Side-chain changes in a minibinder against a bacterial SnoaL-like protein

The site on this bacterial SnoaL-like domain-containing protein posed a problem of mixed chemistry: a binder had to cover leucine and aromatic side chains, which favor burial, while accommodating nearby lysine and arginine, which favor water or a polar partner. All structures and binding outcomes described here came from computation, and none was measured.

Target sequence: MFVVQRGEEPPHPMTATQQLLTTFYEAFQRKDYATMQACYADTAVFNDPAFPNLNAAQVRAMWEMLIRQGKDMQLTYRVLDADETTGHAEWTATYTFSKTGRPVVNQVRSSFTFADGKIVSHTDQFDFHTWAKQALGLTGLLLGWTSFLQQKVQQTALGSLAAFMNKGQQPS

Starting binder sequence: DDELEDFKEFLEKMLERAKDFSEDEQEELAEDFLEFLVYIASDEEELERYERAARKVMKELKKKRERRNRRR

This is the structural model for those sequences.
């Protein structure tokens, strides 16, 4: 059972993977993308409804990009379970979607696998239509269930990520 | 070409779902939809193509509404 913060002490010490996920989400809360990036193995893969099929370099860059773009983001989280090989968490992000200036509250379920003290796979699931109606207004409300709109969001997100990664490589 | 036809179908679907919107809701949808086009367009040429396609669809729907209203 996940309780309101403060006033309750966990009944047992955290395992290594529970600590890894706690480290990841607390880093996220304090906007420390370098610590988040260090939680991933170099072989990691990531998926969510907006950013499909990312490799380790891409997911590391994605968190940096999103933190830089979402300066007003606030996050709450709960680690649900974690054993040596798998883990699950819930988190809620409240932020302004930078591309449209619209407020978003996004509820996310995360699934992880681990090897050698690192995240090797990470899947975030959220209701894309609920996200789209908040982020994209009435267009998202009416058509956020369509594959066309989701594919366009994915194409745009991946394009922004690619541009972000190229900009970081080419100041000269 | 096929992408612009898919966009036209998407836009027509949106307008059908909004056919009973109030005047205020229609204005809000137009603003939201422009934001969406700016968000998804990869460059200014693509944005202009999307805008032209949207205007054509809106013109066709206005003519359709005017014919229905004359039948009253």

The starting design, a 72-residue helical minibinder, met the site mainly through its first two helices. Each step changed the best design so far and was compared with it.

Step 1. The set E35->K, F36->W and Y50->W was predicted to underperform the starting design by a wide margin. In binder helix 2, K35 lost the glutamate's salt bridge to target R102, while W36 extended the phenylalanine's contacts with L136, T139 and L149 to F148 and K152. In helix 3, W50 packed against target K152 instead of hydrogen bonding to it. Charge reversal or crowding may have been responsible.

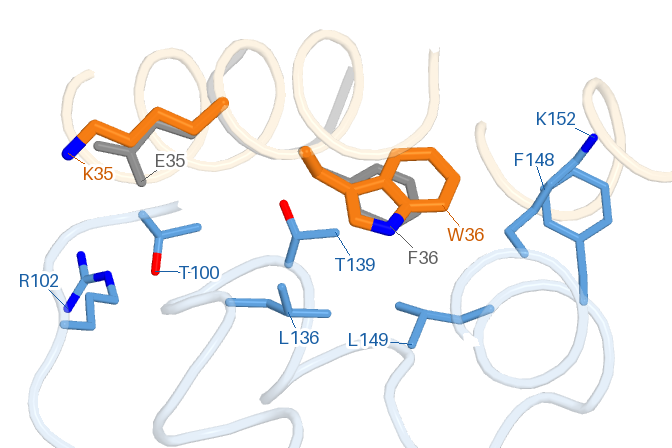
F36->W and E35->K near target R102, L136, T139 and L149, with old side chains in gray, new ones in orange and target residues in blue. Throughout, dashed lines are the polar contacts of just the one model drawn; some don't hold up in repeat predictions, and the text doesn't count them.

Step 2. Predicted binding after E3->A, F7->Y and E35->Y was much weaker. Binder E3 and E35 had formed salt bridges with target K152 and R102, and F7 had rested on F148. The variant could not be placed reliably, so losing both acidic partners was only a plausible cause.

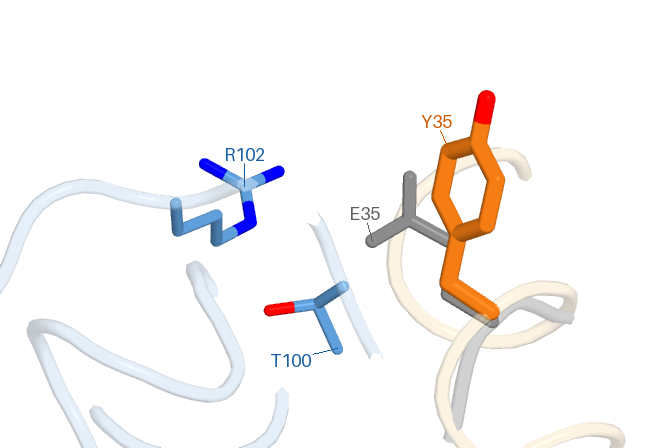
E35->Y beside target T100 and R102.

Step 3. With M14->Y in helix 1, engagement with the target was expected to be severely impaired. The flexible methionine had packed against target L143. No dependable model of the complex emerged, but a rigid, hydroxyl-bearing ring may have been too bulky or polar there.

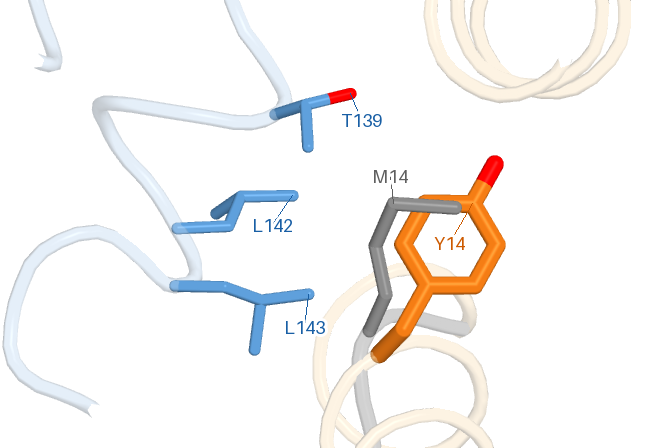
M14->Y near target T139, L142 and L143.

Step 4. After Y39->F in helix 2, the predicted affinity was about the same. Phenylalanine retained the tyrosine's contacts with target F97, K99, L136 and T156, suggesting that the hydroxyl contributed little. The starting design was kept.

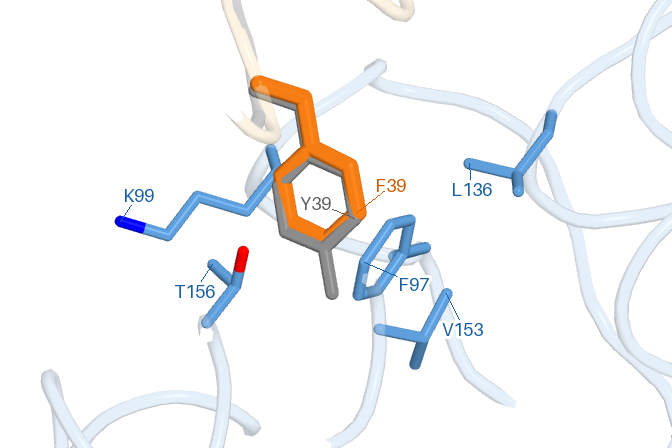
Y39->F among target F97, K99, L136 and T156.

Step 5. The change F33->W in helix 2 fell far short of the best design so far in the prediction. The phenylalanine had lain against target T139. The variant's placement was uncertain, though the larger indole may have crowded the interface or the binder's own helices.

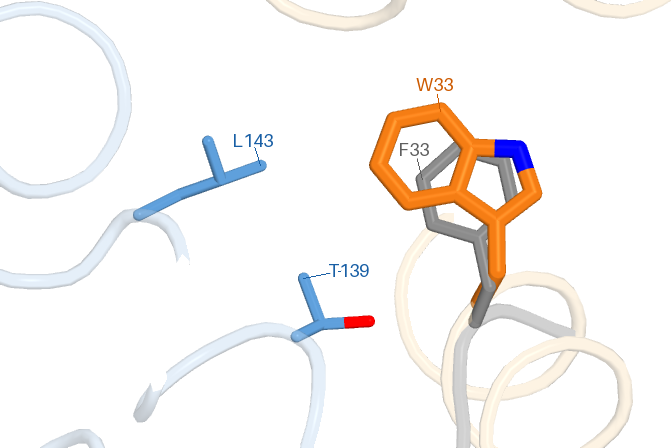
F33->W beside target T139 and L143.

Step 6. Binding after M14->L, L29->M and I40->T was computed to be far weaker. The original residues had touched target L143, the L138 and L142 pair, and K152, respectively. Threonine reduced nonpolar surface and methionine added flexibility, but without a trustworthy bound structure the loss could not be assigned.

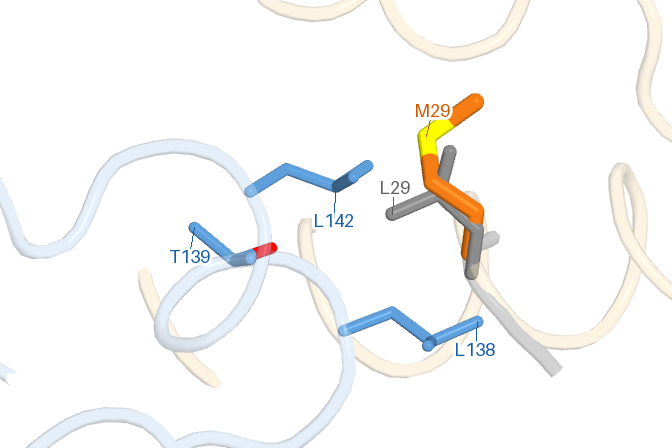
L29->M near target L138, T139 and L142.

Step 7. When helix 2 took on D32->T, predicted engagement was roughly preserved. The aspartate had formed a salt bridge with target R102 and a hydrogen bond to the L138 backbone. Threonine stayed against G137 but hydrogen bonded to the backbone and side chain of T139, while binder F21 gained contact with L138. These interactions apparently compensated, and the change was not retained.

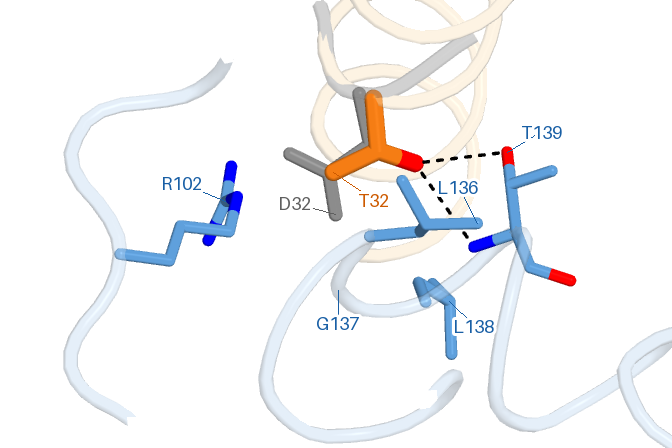
D32->T near target R102, G137, L138 and T139.

Step 8. After K13->L in helix 1, the modelled affinity was higher. The lysine had packed against target W145, whereas leucine reached both W145 and L143. Replacing a charge with a branched hydrocarbon probably covered this nonpolar patch better. The variant became the best design so far.

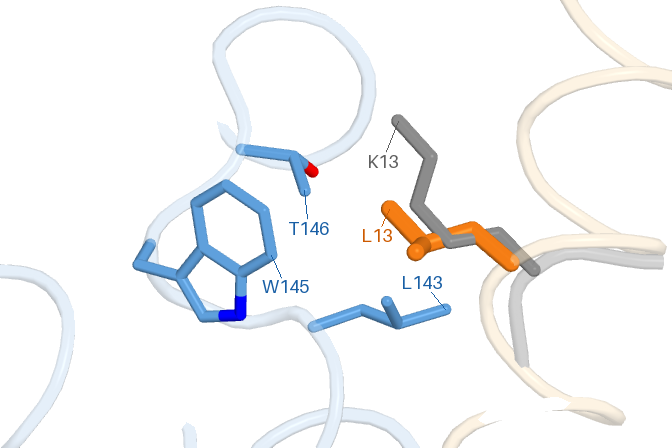
K13->L beside target L143 and W145.

Step 9. The combination F7->M, F21->L and L29->Y was predicted to perform far below the best design so far. Binder M7 lost the ring's contact with target F148. L21, in the loop, still touched L142, and Y29 added T139 to its neighbors L138 and L142. Lost aromatic packing may have mattered, as may the bulkier residue at 29.

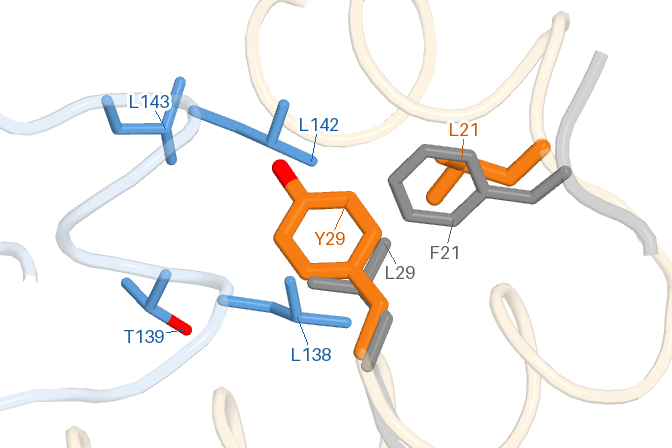
L29->Y and F21->L near target L138, T139 and L142.

Step 10. Expected binding after F10->M, F36->Y and I40->Y was much weaker. Binder F10 had covered target L143, F148 and L149, F36 had met L136, T139 and L149, and I40 had touched K152. No reliable arrangement was found, but removing a central ring while introducing hydroxyls could have disturbed this largely nonpolar cluster.

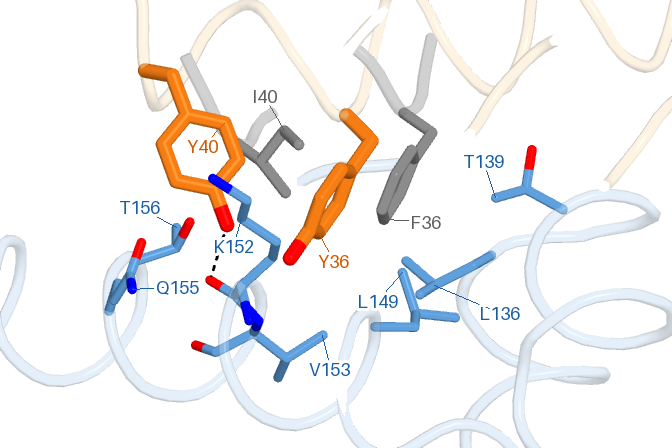
F36->Y and I40->Y near target L136, T139, L149 and K152.

Step 11. With F7->M, F36->L and Y39->L, modelled engagement was greatly impaired. The three binder rings had together spanned target F148, L149, T139, L136 and the area around F97. Their smaller replacements may have left gaps, although the complex was too uncertain to show this.

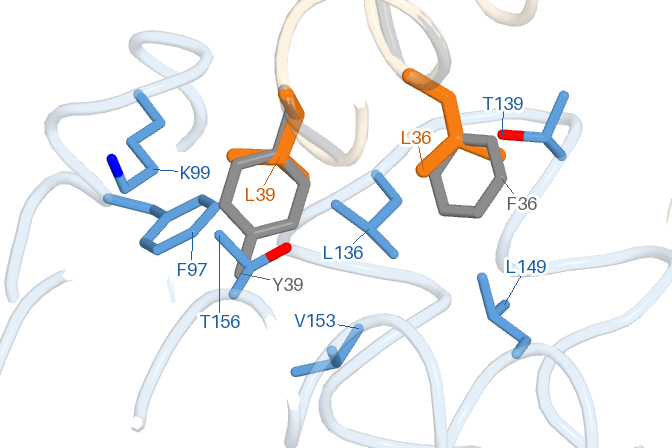
Y39->L and F36->L near target F97, K99, L136 and L149.

Step 12. After E3->Y, F7->L and E25->L, the computed affinity was far lower. Binder Y3 and L7 made no lasting target contact, giving up the K152 salt bridge and the packing on F148. L25, like the glutamate, only grazed L138. The beginning of helix 1 had apparently lost its hold.

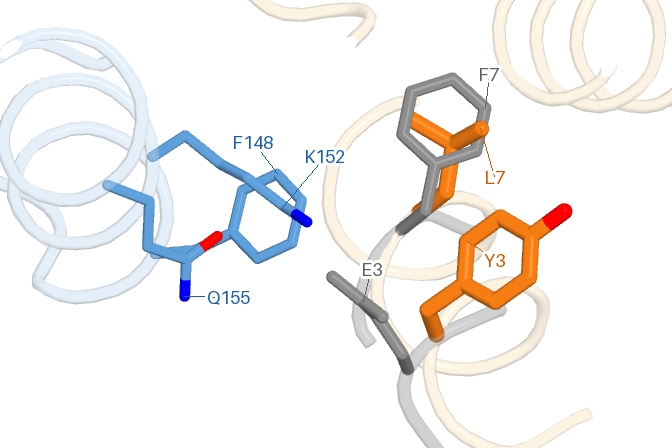
E3->Y and F7->L near target F148, K152 and Q155.

Step 13. The change Y39->I was predicted to roughly match the best design so far and was not carried forward. Isoleucine kept contact with target K99 but lost F97, L136 and T156. The contacts did not explain why this cost so little, though the result suggested that the ring was dispensable.

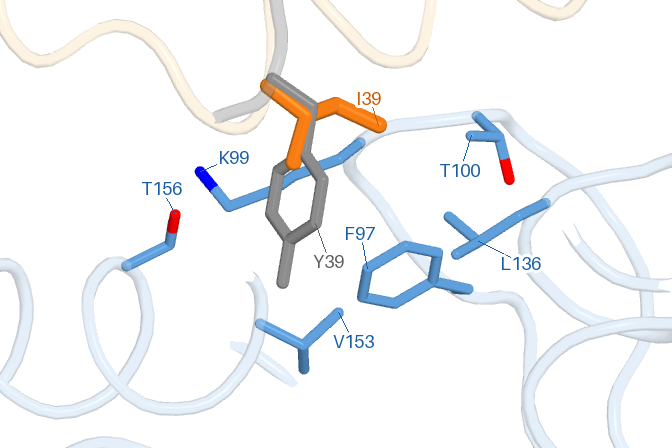
Y39->I near target F97, K99, L136 and T156.

Step 14. Binding after A18->E, E28->R and E35->I was predicted to be much weaker. Binder E18 lost the alanine's slight contact with target L142, and R28 only brushed L138, against which the glutamate had packed. I35 still touched T100 but could not form the salt bridge to R102, a possible cause that again was not isolated.

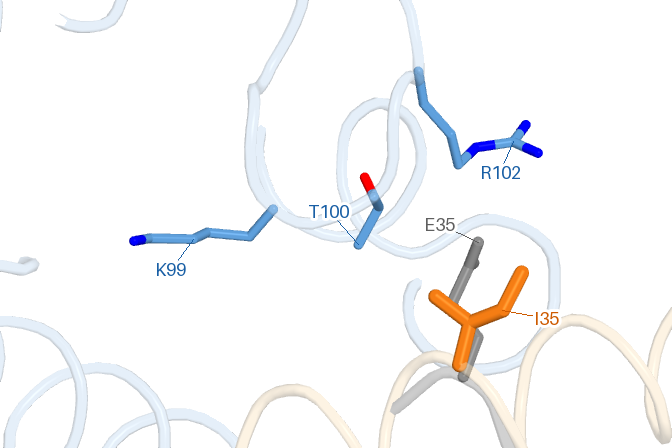
E35->I beside target K99, T100 and R102.

Step 15. With D2->Q, M14->L and Y50->W, predicted engagement was enhanced, and all three were carried forward. Binder position 2 still had no stable target contact. L14 added target L142 to the methionine's contact with L143, and W50 exchanged a hydrogen bond to K152 for packing. Elsewhere, binder F10 gained contact with T139, while F33 lost a backbone hydrogen bond to it. Improved nonpolar packing was a plausible explanation, but no change could be credited alone. L14 and W50 had also appeared in steps 6 and 1, suggesting that their companions caused those losses.

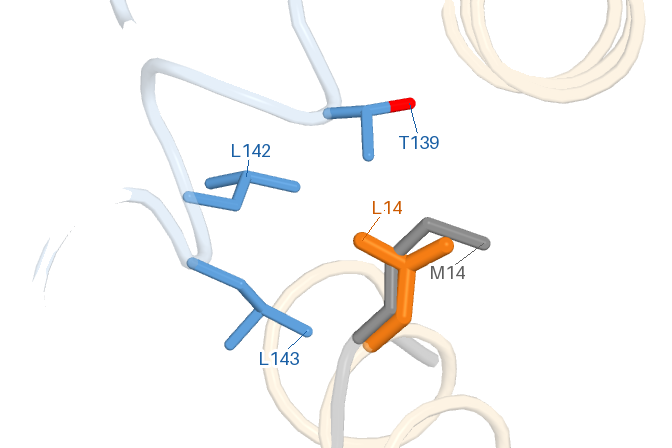
M14->L near target T139, L142 and L143.

Step 16. The set L13->Y, R17->M and F33->H was computed to perform far worse than the best design so far. Binder L13 had covered target L143 and W145, R17 had packed on L142 and W145 and hydrogen bonded to the L142 backbone, and F33 had lightly touched T139. The variant had no convincing placement. Methionine could not supply the arginine's hydrogen bond, but any of the changes might have contributed.

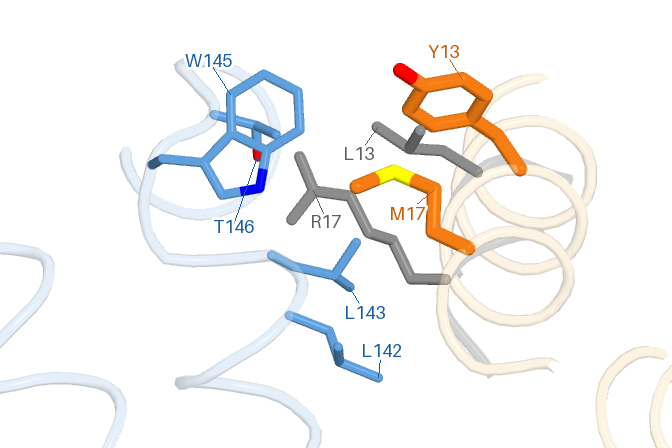
L13->Y and R17->M near target L142, L143 and W145.

The best design overall came from step 15 and carried D2->Q, K13->L, M14->L and Y50->W. It was predicted to bind far better than the starting design, with a confidently modelled interface.

Final binder sequence: DQELEDFKEFLELLLERAKDFSEDEQEELAEDFLEFLVYIASDEEELERWERAARKVMKELKKKRERRNRRR

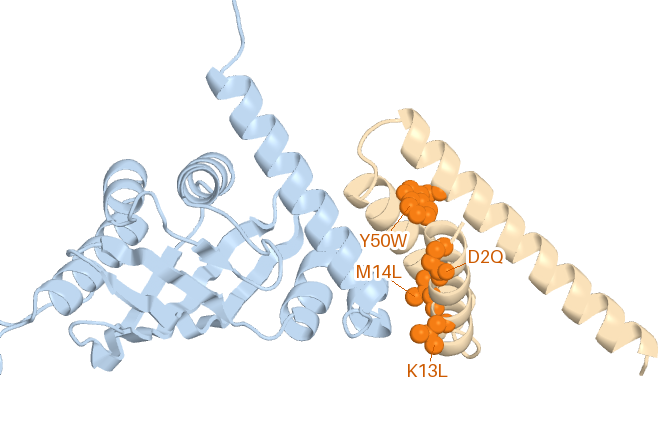
The whole final complex, with the target in pale blue, the binder in pale orange and side chains that differ from the start as orange spheres.

For this target, the predictions favored a close-fitting nonpolar center. Binder F7, F10 and F36 covered the area around target F148 and L149, while leucines at 13, 14 and 29 covered L138, L142, L143 and W145. Leucine at 13 had the clearest individual support. Around this center, the favored design kept E3 and E35 opposite target K152 and R102, R17 bonded to the L142 backbone, and I40 and W50 against K152, although these were changed only in combinations. Binder position 32 accepted aspartate or threonine, both able to hydrogen bond to the target backbone, and position 39 accepted tyrosine, phenylalanine or isoleucine. The predictions argued most directly against tyrosine at 14 and tryptophan at 33, and more tentatively against replacing the central phenylalanines or removing the acidic partners of the target's positive charges.